# Reshaping a minibinder against a cyclin A-like protein

A tyrosine stands out on the chosen surface of the G2/mitotic-specific cyclin-A-like protein from Ciona intestinalis. The 69-residue starting minibinder gathers a loop and its strands around this ring, while its helix lies along a neighbouring, largely hydrophobic surface.

Target sequence: MVYSEAKYQPRKDYLEKQNEISSTMRVKLIDWLIEVQDEYKLQNETLHLAVAYVDRFLSEMSVSRPKLQLLGTTSMFLAAKFEEIYPPDADEFAYVTADTYARSEVLLMERLMLSQFKCTLAVPTTLQFLNIFHKKSNLSEDAKQLSFYLSELALLHDVYLQYSPSVRAAAAISLAVCTLRQAHNCD

Starting binder: VSFEEIVSPWAEILVRAAEYRERRRSRLGFSARLIRERDDRGREIVVVTITRNDGDDDDVLPLILTSSS

Predicted complex (target, then binder):
Amino acid sequence: MVYSEAKYQPRKDYLEKQNEISSTMRVKLIDWLIEVQDEYKLQNETLHLAVAYVDRFLSEMSVSRPKLQLLGTTSMFLAAKFEEIYPPDADEFAYVTADTYARSEVLLMERLMLSQFKCTLAVPTTLQFLNIFHKKSNLSEDAKQLSFYLSELALLHDVYLQYSPSVRAAAAISLAVCTLRQAHNCD
Amino acid sequence: VSFEEIVSPWAEILVRAAEYRERRRSRLGFSARLIRERDDRGREIVVVTITRNDGDDDDVLPLILTSSS
């Protein structure tokens, strides 16, 4: 997994090279994807994969400002098809954009993304490493749940691109443990 | 690798993330709130508190912060 992390790591500075996409726009996009996840009751891994697909696509392809949300919803569509037993269909991912994009536009973007990824959708995520580390640890259930939450928050800020998924997972666990120990000591 | 070497870079990530998710409930049972304070030397610090959505307000979990000054 660590070796394959490097293969799929997005470029750390890709937002500096995008003509129309800013860090603030990425934050708003990821924040919106969390709301889509809640609306369609998608798994946490689906969210993490979708964000990985957004970052991976933007590392290699310029995207115009009006198409960023299309990239986001299509990334969730791809991630859902990969992870969900009963994924929402393309119509549902067009619908959640308030019909900003037609079903056909979602399907066209999907084809572009699959072409760019060479149909490789199984990429490392922070959540996958969290699950591995949790199995090997003596963490409390509270520490495990808090580490999942901290990892979700970290998706929002593009600085996280400086770190591999395994380092992100280790950081989330370390911070969760520290936070709970501080709370315990105060009691 | 020490706790401080891992956690310190992540505090800024989490502060910035919490600004966009402040008080919004997570499906994971948590929400975050920011409190801006000054330390003993007058530097601005930000405290991110995490609350369990299904518990009392007593479940507040402060995070360690990066000074912006």
């Amino acid at each position: 997994m660590v070796y394959s992390e490097a293969k799929y790591q997005p470029r750390k500075d890709y937002l500096e090279k995008q003509n129309e996409i800013s860090s603030t726009m990425r934050v708003k996009l990821i924040d919106w994807l969390i709301e889509v996840q809640d609306e369609y009751k998608l798994q946490n891994e689906t969210l993490h994969l979708a964000v990985a697909y957004v970052d991976r696509f933007l590392s290699e392809m310029s995207v115009s400002r009006p198409k960023l949300q299309l990239l986001g919803t299509t990334s969730m569509f791809l991630a859902a098809k990969f992870e969900e037993i009963y994924p929402p269909d393309a119509d549902e991912f067009a619908y959640v954009t308030a019909d900003t994009y037609a079903r056909s536009e979602v399907l066209l973007m999907e084809r572009l993304m699959l072409s760019q990824f060479k149909c490789t959708l199984a990429v490392p995520t922070t959540l996958q490493f969290l699950n591995i580390f949790h199995k090997k640890s003596n963490l409390s259930e509270d520490a495990k749940q808090l580490s999942f939450y901290l990892s979700e928050l970290a998706l929002l800020h593009d600085v996280y691109l400086q770190y591999s998924p395994s380092v992100r997972a280790a950081a989330a666990i370390s911070l969760a443990v520290c936070t709970l120990r501080q709370a315990h000591n105060c009691d | 690798v020490s706790f401080e070497e891992i956690v310190s870079p992540w505090a800024e990530i989490l502060v910035r993330a919490a600004e966009y998710r402040e008080r919004r409930r997570s499906r994971l049972g948590f929400s975050a709130r920011l409190i801006r304070e000054r330390d003993d030397r007058g530097r601005e610090i930000v405290v991110v508190t995490i609350t369990r959505n299904d518990g009392d307000d007593d479940d507040v979990l402060p995070l360690i912060l990066t000074s912006s000054s």

All structures and binding changes here are computed predictions, not laboratory measurements. Edits always refer to the binder, and each mutant is made from and compared with the current lead, the best design so far.

## 1. W10D+R21Y

Problem: On the binder's helix, W10 rests against target A154, Y163, R168 and A171, while R21 forms a salt bridge with target D31. What does W10D+R21Y do?

Solution: Predicted affinity falls sharply, and no reliable binding pose emerges. Putting a charge in a hydrophobic pocket and removing a salt bridge could each be costly.

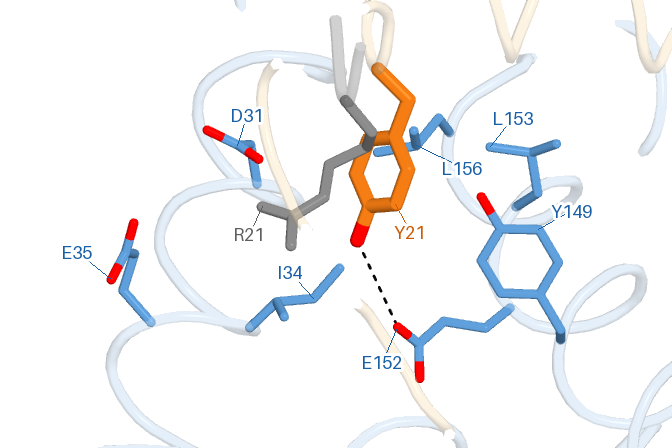
R21Y near target D31, I34 and E35, with the old side chain gray, the new one orange and target residues blue. These views use one predicted model apiece and draw its polar contacts as dashes; the text follows the consensus of the predictions, so the two can differ.

## 2. I6L+I50V+R52K+L61V

Problem: Binder helix residue I6 touches target A171. On the strands, I50 meets target L146 and Y149, R52 pairs with target D142, and L61 meets target L180. How does I6L+I50V+R52K+L61V fare?

Solution: The predicted effect is negative. Binder L6 and K52 keep their partners, but V50 loses target L146 and V61 shifts to target T179. The shorter side chains may pack less fully.

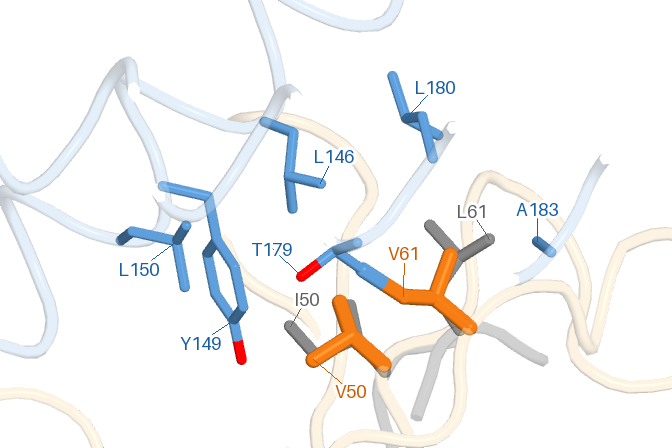
L61V and I50V beside target L146, Y149, T179 and L180.

## 3. R16Q+A17F

Problem: In the binder's helix, R16 lies against target H157, and A17 against target L153 and L156. What follows from R16Q+A17F?

Solution: A large predicted loss follows, with the binder's placement uncertain. Phenylalanine may overfill the alanine's space, though the edits are not separated.

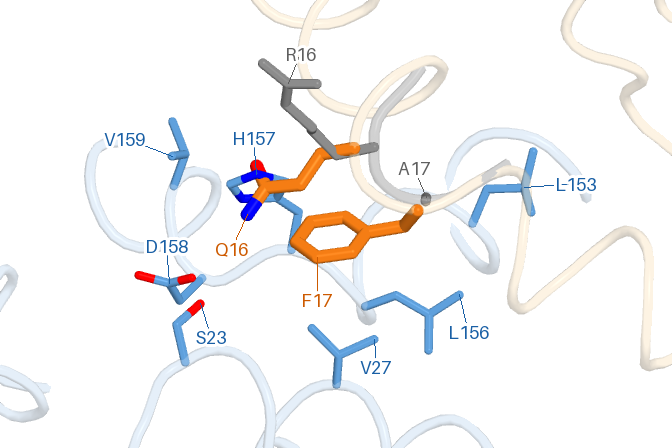
A17F and R16Q laid onto the current lead's pose, near target L153, L156 and H157.

## 4. P9G+W10F

Problem: Binder helix residue P9 grazes target Y163, and W10 occupies the pocket around target A154 and A171. What does P9G+W10F change?

Solution: Predicted affinity rises sharply, making this the current lead. Binder F10 gives up target Y163 but reaches A172 and L175, while binder I6 picks up target Y163 and V167. The smaller ring may fit better, and removing proline may relax the helix; either could contribute.

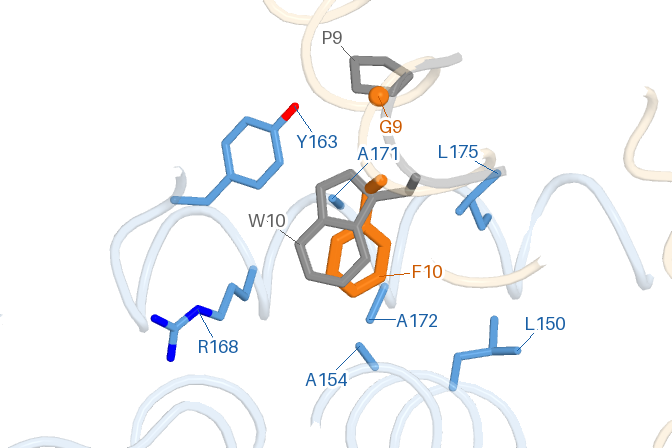
W10F and P9G with target A154, Y163, A171, A172 and L175.

## 5. I6V+G9P+A17V+G55D

Problem: Binder I6 now touches target Y163 and V167, G9 skims target Y163, and A17 meets target L153 and L156. Binder loop residue G55 has no steady partner. What about I6V+G9P+A17V+G55D?

Solution: The predicted effect is strongly negative, leaving no dependable pose. Proline may strain the helix, and branched valine may crowd position 17.

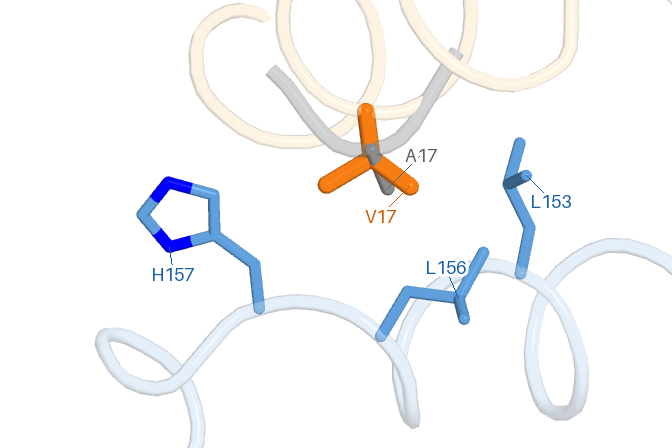
A17V beside target L153, L156 and H157.

## 6. G9P+E37R+R52K+P62K

Problem: Binder G9 brushes target Y163. On the strands, E37 makes no lasting contact, R52 pairs with target D142, and P62 rests on target A183. Where does G9P+E37R+R52K+P62K land?

Solution: It brings a large predicted loss. The salt bridge survives, but binder K62 only grazes the target, and binder V7, F10 and A11 each shed contact. Restoring proline may unsettle the helix, though the other edits could share responsibility.

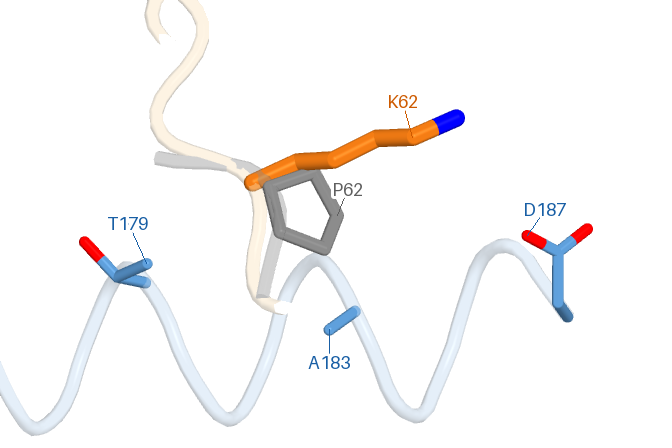
P62K near target T179, A183 and D187.

## 7. A11G+Y20H

Problem: Along the binder's helix, A11 touches target L175 and Y20 touches target V27. What comes of A11G+Y20H?

Solution: Predicted affinity is about unchanged, and the current lead stays. Binder G11 scarcely reaches target L175, while H20 keeps target V27 and adds D31. Small effects may cancel, or both positions may be tolerant.

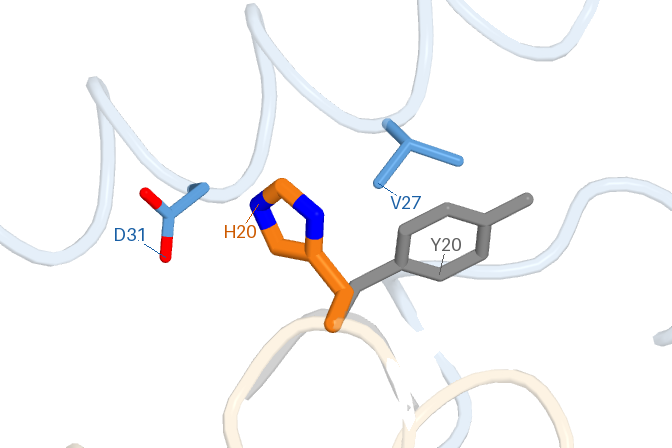
Y20H with target V27 and D31.

## 8. R27E+R52K

Problem: Binder loop residue R27 lies against target Q37 and hydrogen-bonds to target N44 and the L42 backbone. Binder R52 pairs with target D142. How does R27E+R52K compare?

Solution: Predicted affinity falls steeply, and the binder cannot be placed with confidence. Glutamate cannot donate arginine's hydrogen bonds and may be repelled by nearby target D38, although R52K could also matter.

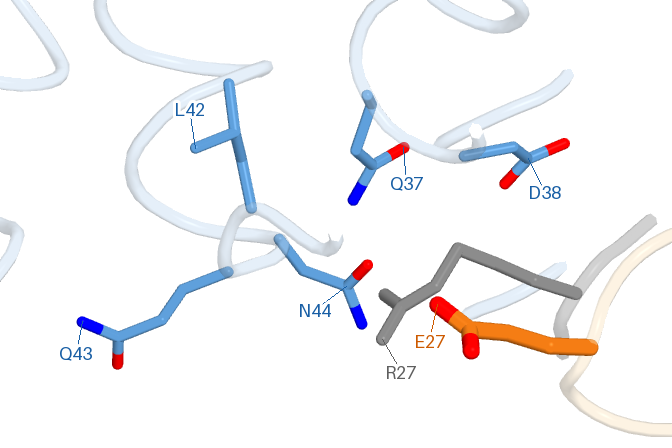
R27E near target Q37, D38, L42 and N44.

## 9. A17P+I64F

Problem: Binder A17 sits against target L153 and L156, while strand residue I64 lightly touches target Q182. What is the effect of A17P+I64F?

Solution: The predicted loss is large, with no trustworthy pose. Proline lacks the backbone hydrogen that a helix relies on, making it a plausible cause; the phenylalanine's share is unknown.

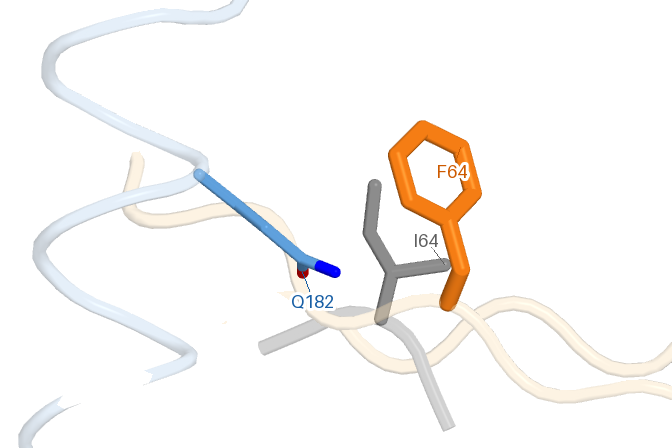
I64F beside target Q182.

## 10. R16N+A32W

Problem: Binder R16 touches target H157, and the backbone of strand residue A32 hydrogen-bonds to target Y149, the site's prominent tyrosine. What happens with R16N+A32W?

Solution: The predicted effect is strongly negative, and the binding arrangement becomes uncertain. Tryptophan may be too bulky beside the tyrosine, and asparagine is a poor helix former.

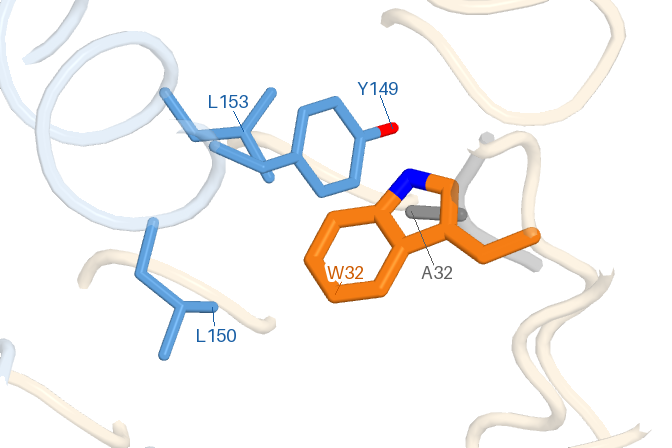
A32W with target Y149, L150 and L153.

## 11. L14Y+R21F+R52Y+L61T

Problem: Binder helix residue L14 nestles among target L150, L153 and A154. Binder R21 and R52 pair with target D31 and D142 respectively, and L61 touches target L180. What does L14Y+R21F+R52Y+L61T yield?

Solution: Predicted affinity falls a long way, without a credible pose. The removed salt bridges, crowding at position 14 and a more polar position 61 are all possible causes.

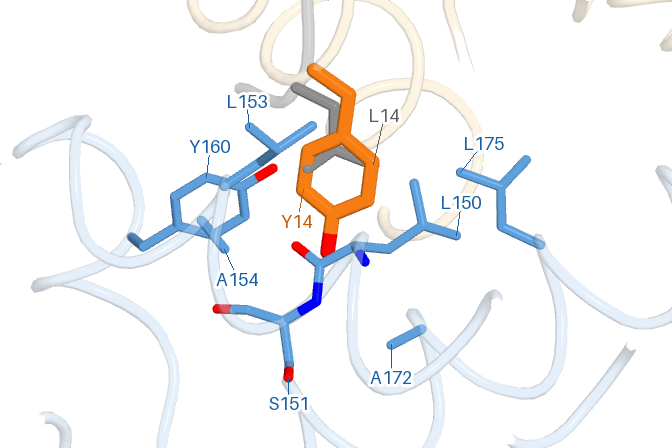
L14Y among target L150, L153, A154 and L175.

## 12. L14A+Y20V+R27L+L61V

Problem: Binder L14 contacts target L150, L153 and A154; Y20 meets target V27; R27 hydrogen-bonds to target L42 and N44; and L61 meets target L180. How does L14A+Y20V+R27L+L61V do?

Solution: The result is a predicted loss. Binder V20 and V61 find extra neighbours, but A14 makes only faint contact, and L27 lies on target Q37 and K41 without the hydrogen bonds. These sacrifices probably outweigh the additions.

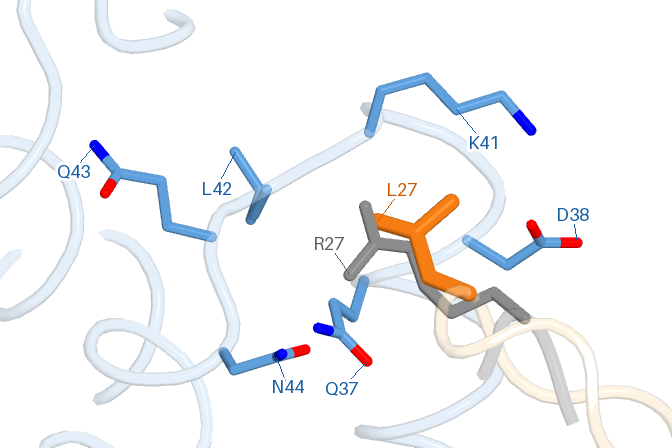
R27L near target Q37, K41, L42 and N44.

## 13. V1M+R16E+V48I+L61F

Problem: Binder V1, at the chain's start, and V48, on a strand, lack steady target contacts. Binder R16 touches target H157, and L61 touches target L180. What results from V1M+R16E+V48I+L61F?

Solution: A predicted gain makes this the current lead. Binder E16 hydrogen-bonds to target H157, and F61 spans target D142, L146 and L180. Binder M1 just brushes target Y163, and I48 has no steady partner. The hydrogen bond and broader packing may both help, but neither is isolated.

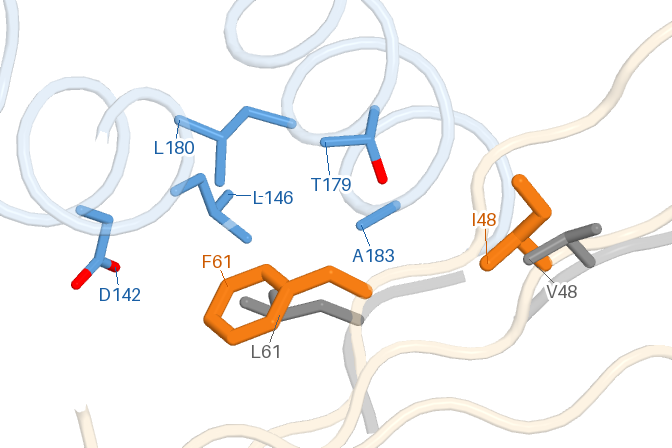
L61F and V48I, shown with target D142, L146 and L180.

## 14. L14S+A32S

Problem: Binder L14 lies among target L150, L153 and A154, while A32 both rests on target Y149 and hydrogen-bonds to it through the backbone. What does L14S+A32S bring?

Solution: Predicted affinity falls sharply. Binder S14 only skims its surroundings, and S32 hydrogen-bonds to target Y149 but loses the packing. Small, polar serine probably covers these hydrophobic surfaces poorly.

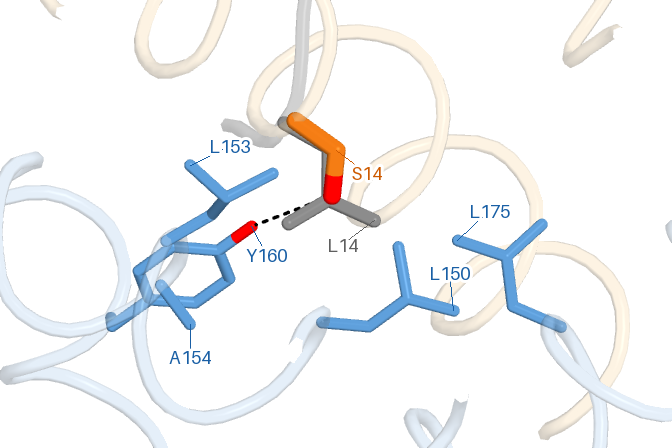
L14S with target L150, L153, A154, Y160 and L175.

## 15. E16K+A32V+R52K+P62F

Problem: Binder E16 hydrogen-bonds to target H157, A32 to target Y149, and P62 to target T179, the latter bonds involving backbone. Binder R52 pairs with target D142. How does E16K+A32V+R52K+P62F turn out?

Solution: The predicted effect is negative. Binder K52 keeps the salt bridge and K16 still touches target H157, but V32 and F62 make only glancing contact. The disappearance of those hydrogen bonds may contribute.

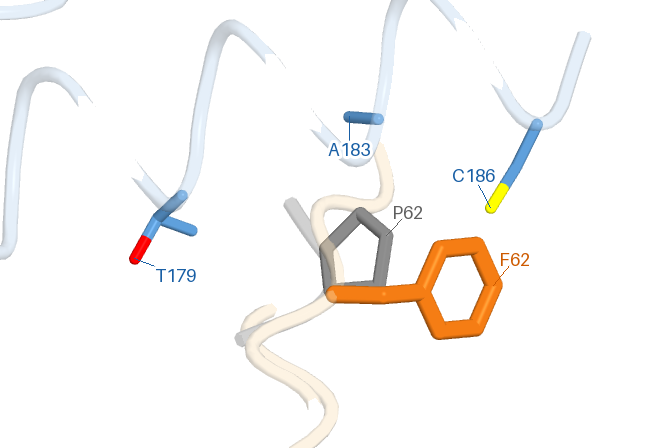
P62F near target T179, A183 and C186.

## 16. E44P+N53H

Problem: Binder E44 and N53 lie on the second strand, neither in steady contact with the target. What does E44P+N53H do?

Solution: Predicted affinity rises, and this mutant becomes the current lead. Neither new residue gains a steady partner. Elsewhere, binder S26 and R52 gain hydrogen bonds to target E152 and Q145 respectively, while P62 loses its bond to target T179. Direct contacts do not explain the gain; a subtle shift in the fold is possible.

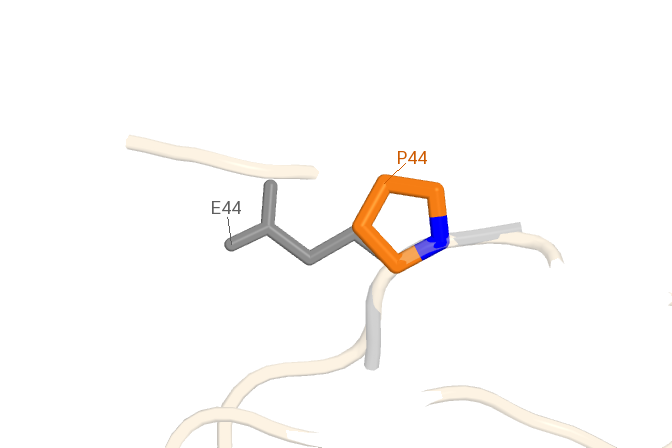
E44P, with no target residue close enough to be drawn.

## 17. V7Y+A32T

Problem: Binder helix residue V7 sits against target A171 and L175, and A32 has its packing and backbone hydrogen bond with target Y149. What follows from V7Y+A32T?

Solution: There is a large predicted loss. Binder Y7 keeps only target L175, T32 loses the hydrogen bond, and binder F3 and A11 lose contacts too. The added bulk may push the helix and strand out of position.

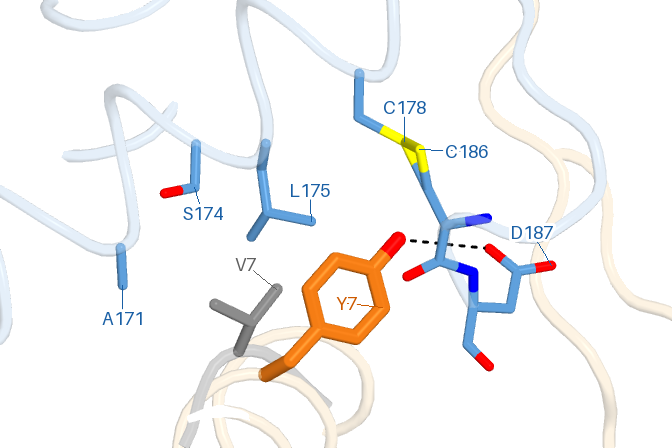
V7Y near target A171, S174, L175 and C178.

## What this target wants

The overall best design is mutant 16, a large predicted gain over the start, with a confidently modelled interface. It carries V1M+P9G+W10F+R16E+E44P+V48I+N53H+L61F.

Final binder: MSFEEIVSGFAEILVEAAEYRERRRSRLGFSARLIRERDDRGRPIVVITITRHDGDDDDVFPLILTSSS

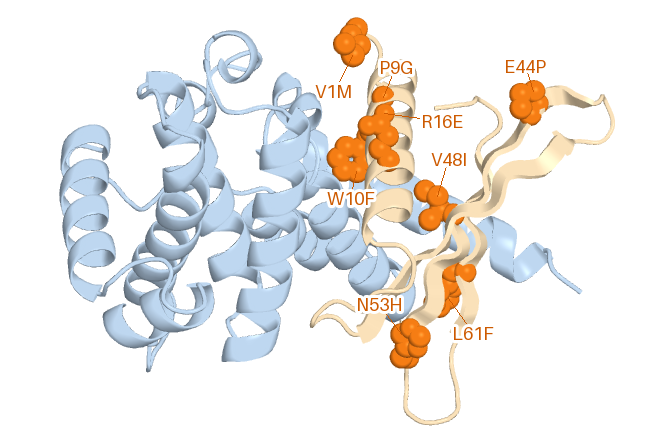
The whole final complex, with the target pale blue, the binder pale orange and side chains that differ from the start as orange spheres.

The predictions favor a closely fitted hydrophobic helix face: binder F3, I6, V7, F10, I13 and L14 cover the target surface that includes L150, A154, Y163, A171 and L175. Phenylalanine at position 10 is favored together with glycine at 9, as are leucine at 14 and a small alanine at 17. Around target Y149, they favor binder L28, F30 and I50, with alanine at 32 leaving room for a backbone hydrogen bond. Binder F61 extends this packing to target L146 and L180.

At the polar margins, the favored design pairs binder R21 and R24 with target D31 and binder R52 with target D142. Binder R27 hydrogen-bonds to the target's L42 backbone, and binder E16 sits against target H157.

Because every mutant combines edits, single-position lessons remain inferences. Lysine at 52, for example, can keep the salt bridge yet appears only in predicted losses. With that caution, the predictions favor keeping the arginines at 21, 27 and 52, and avoiding proline within the helix, charge at 10, much smaller or larger residues at 14, and extra bulk at 7, 17 or 32.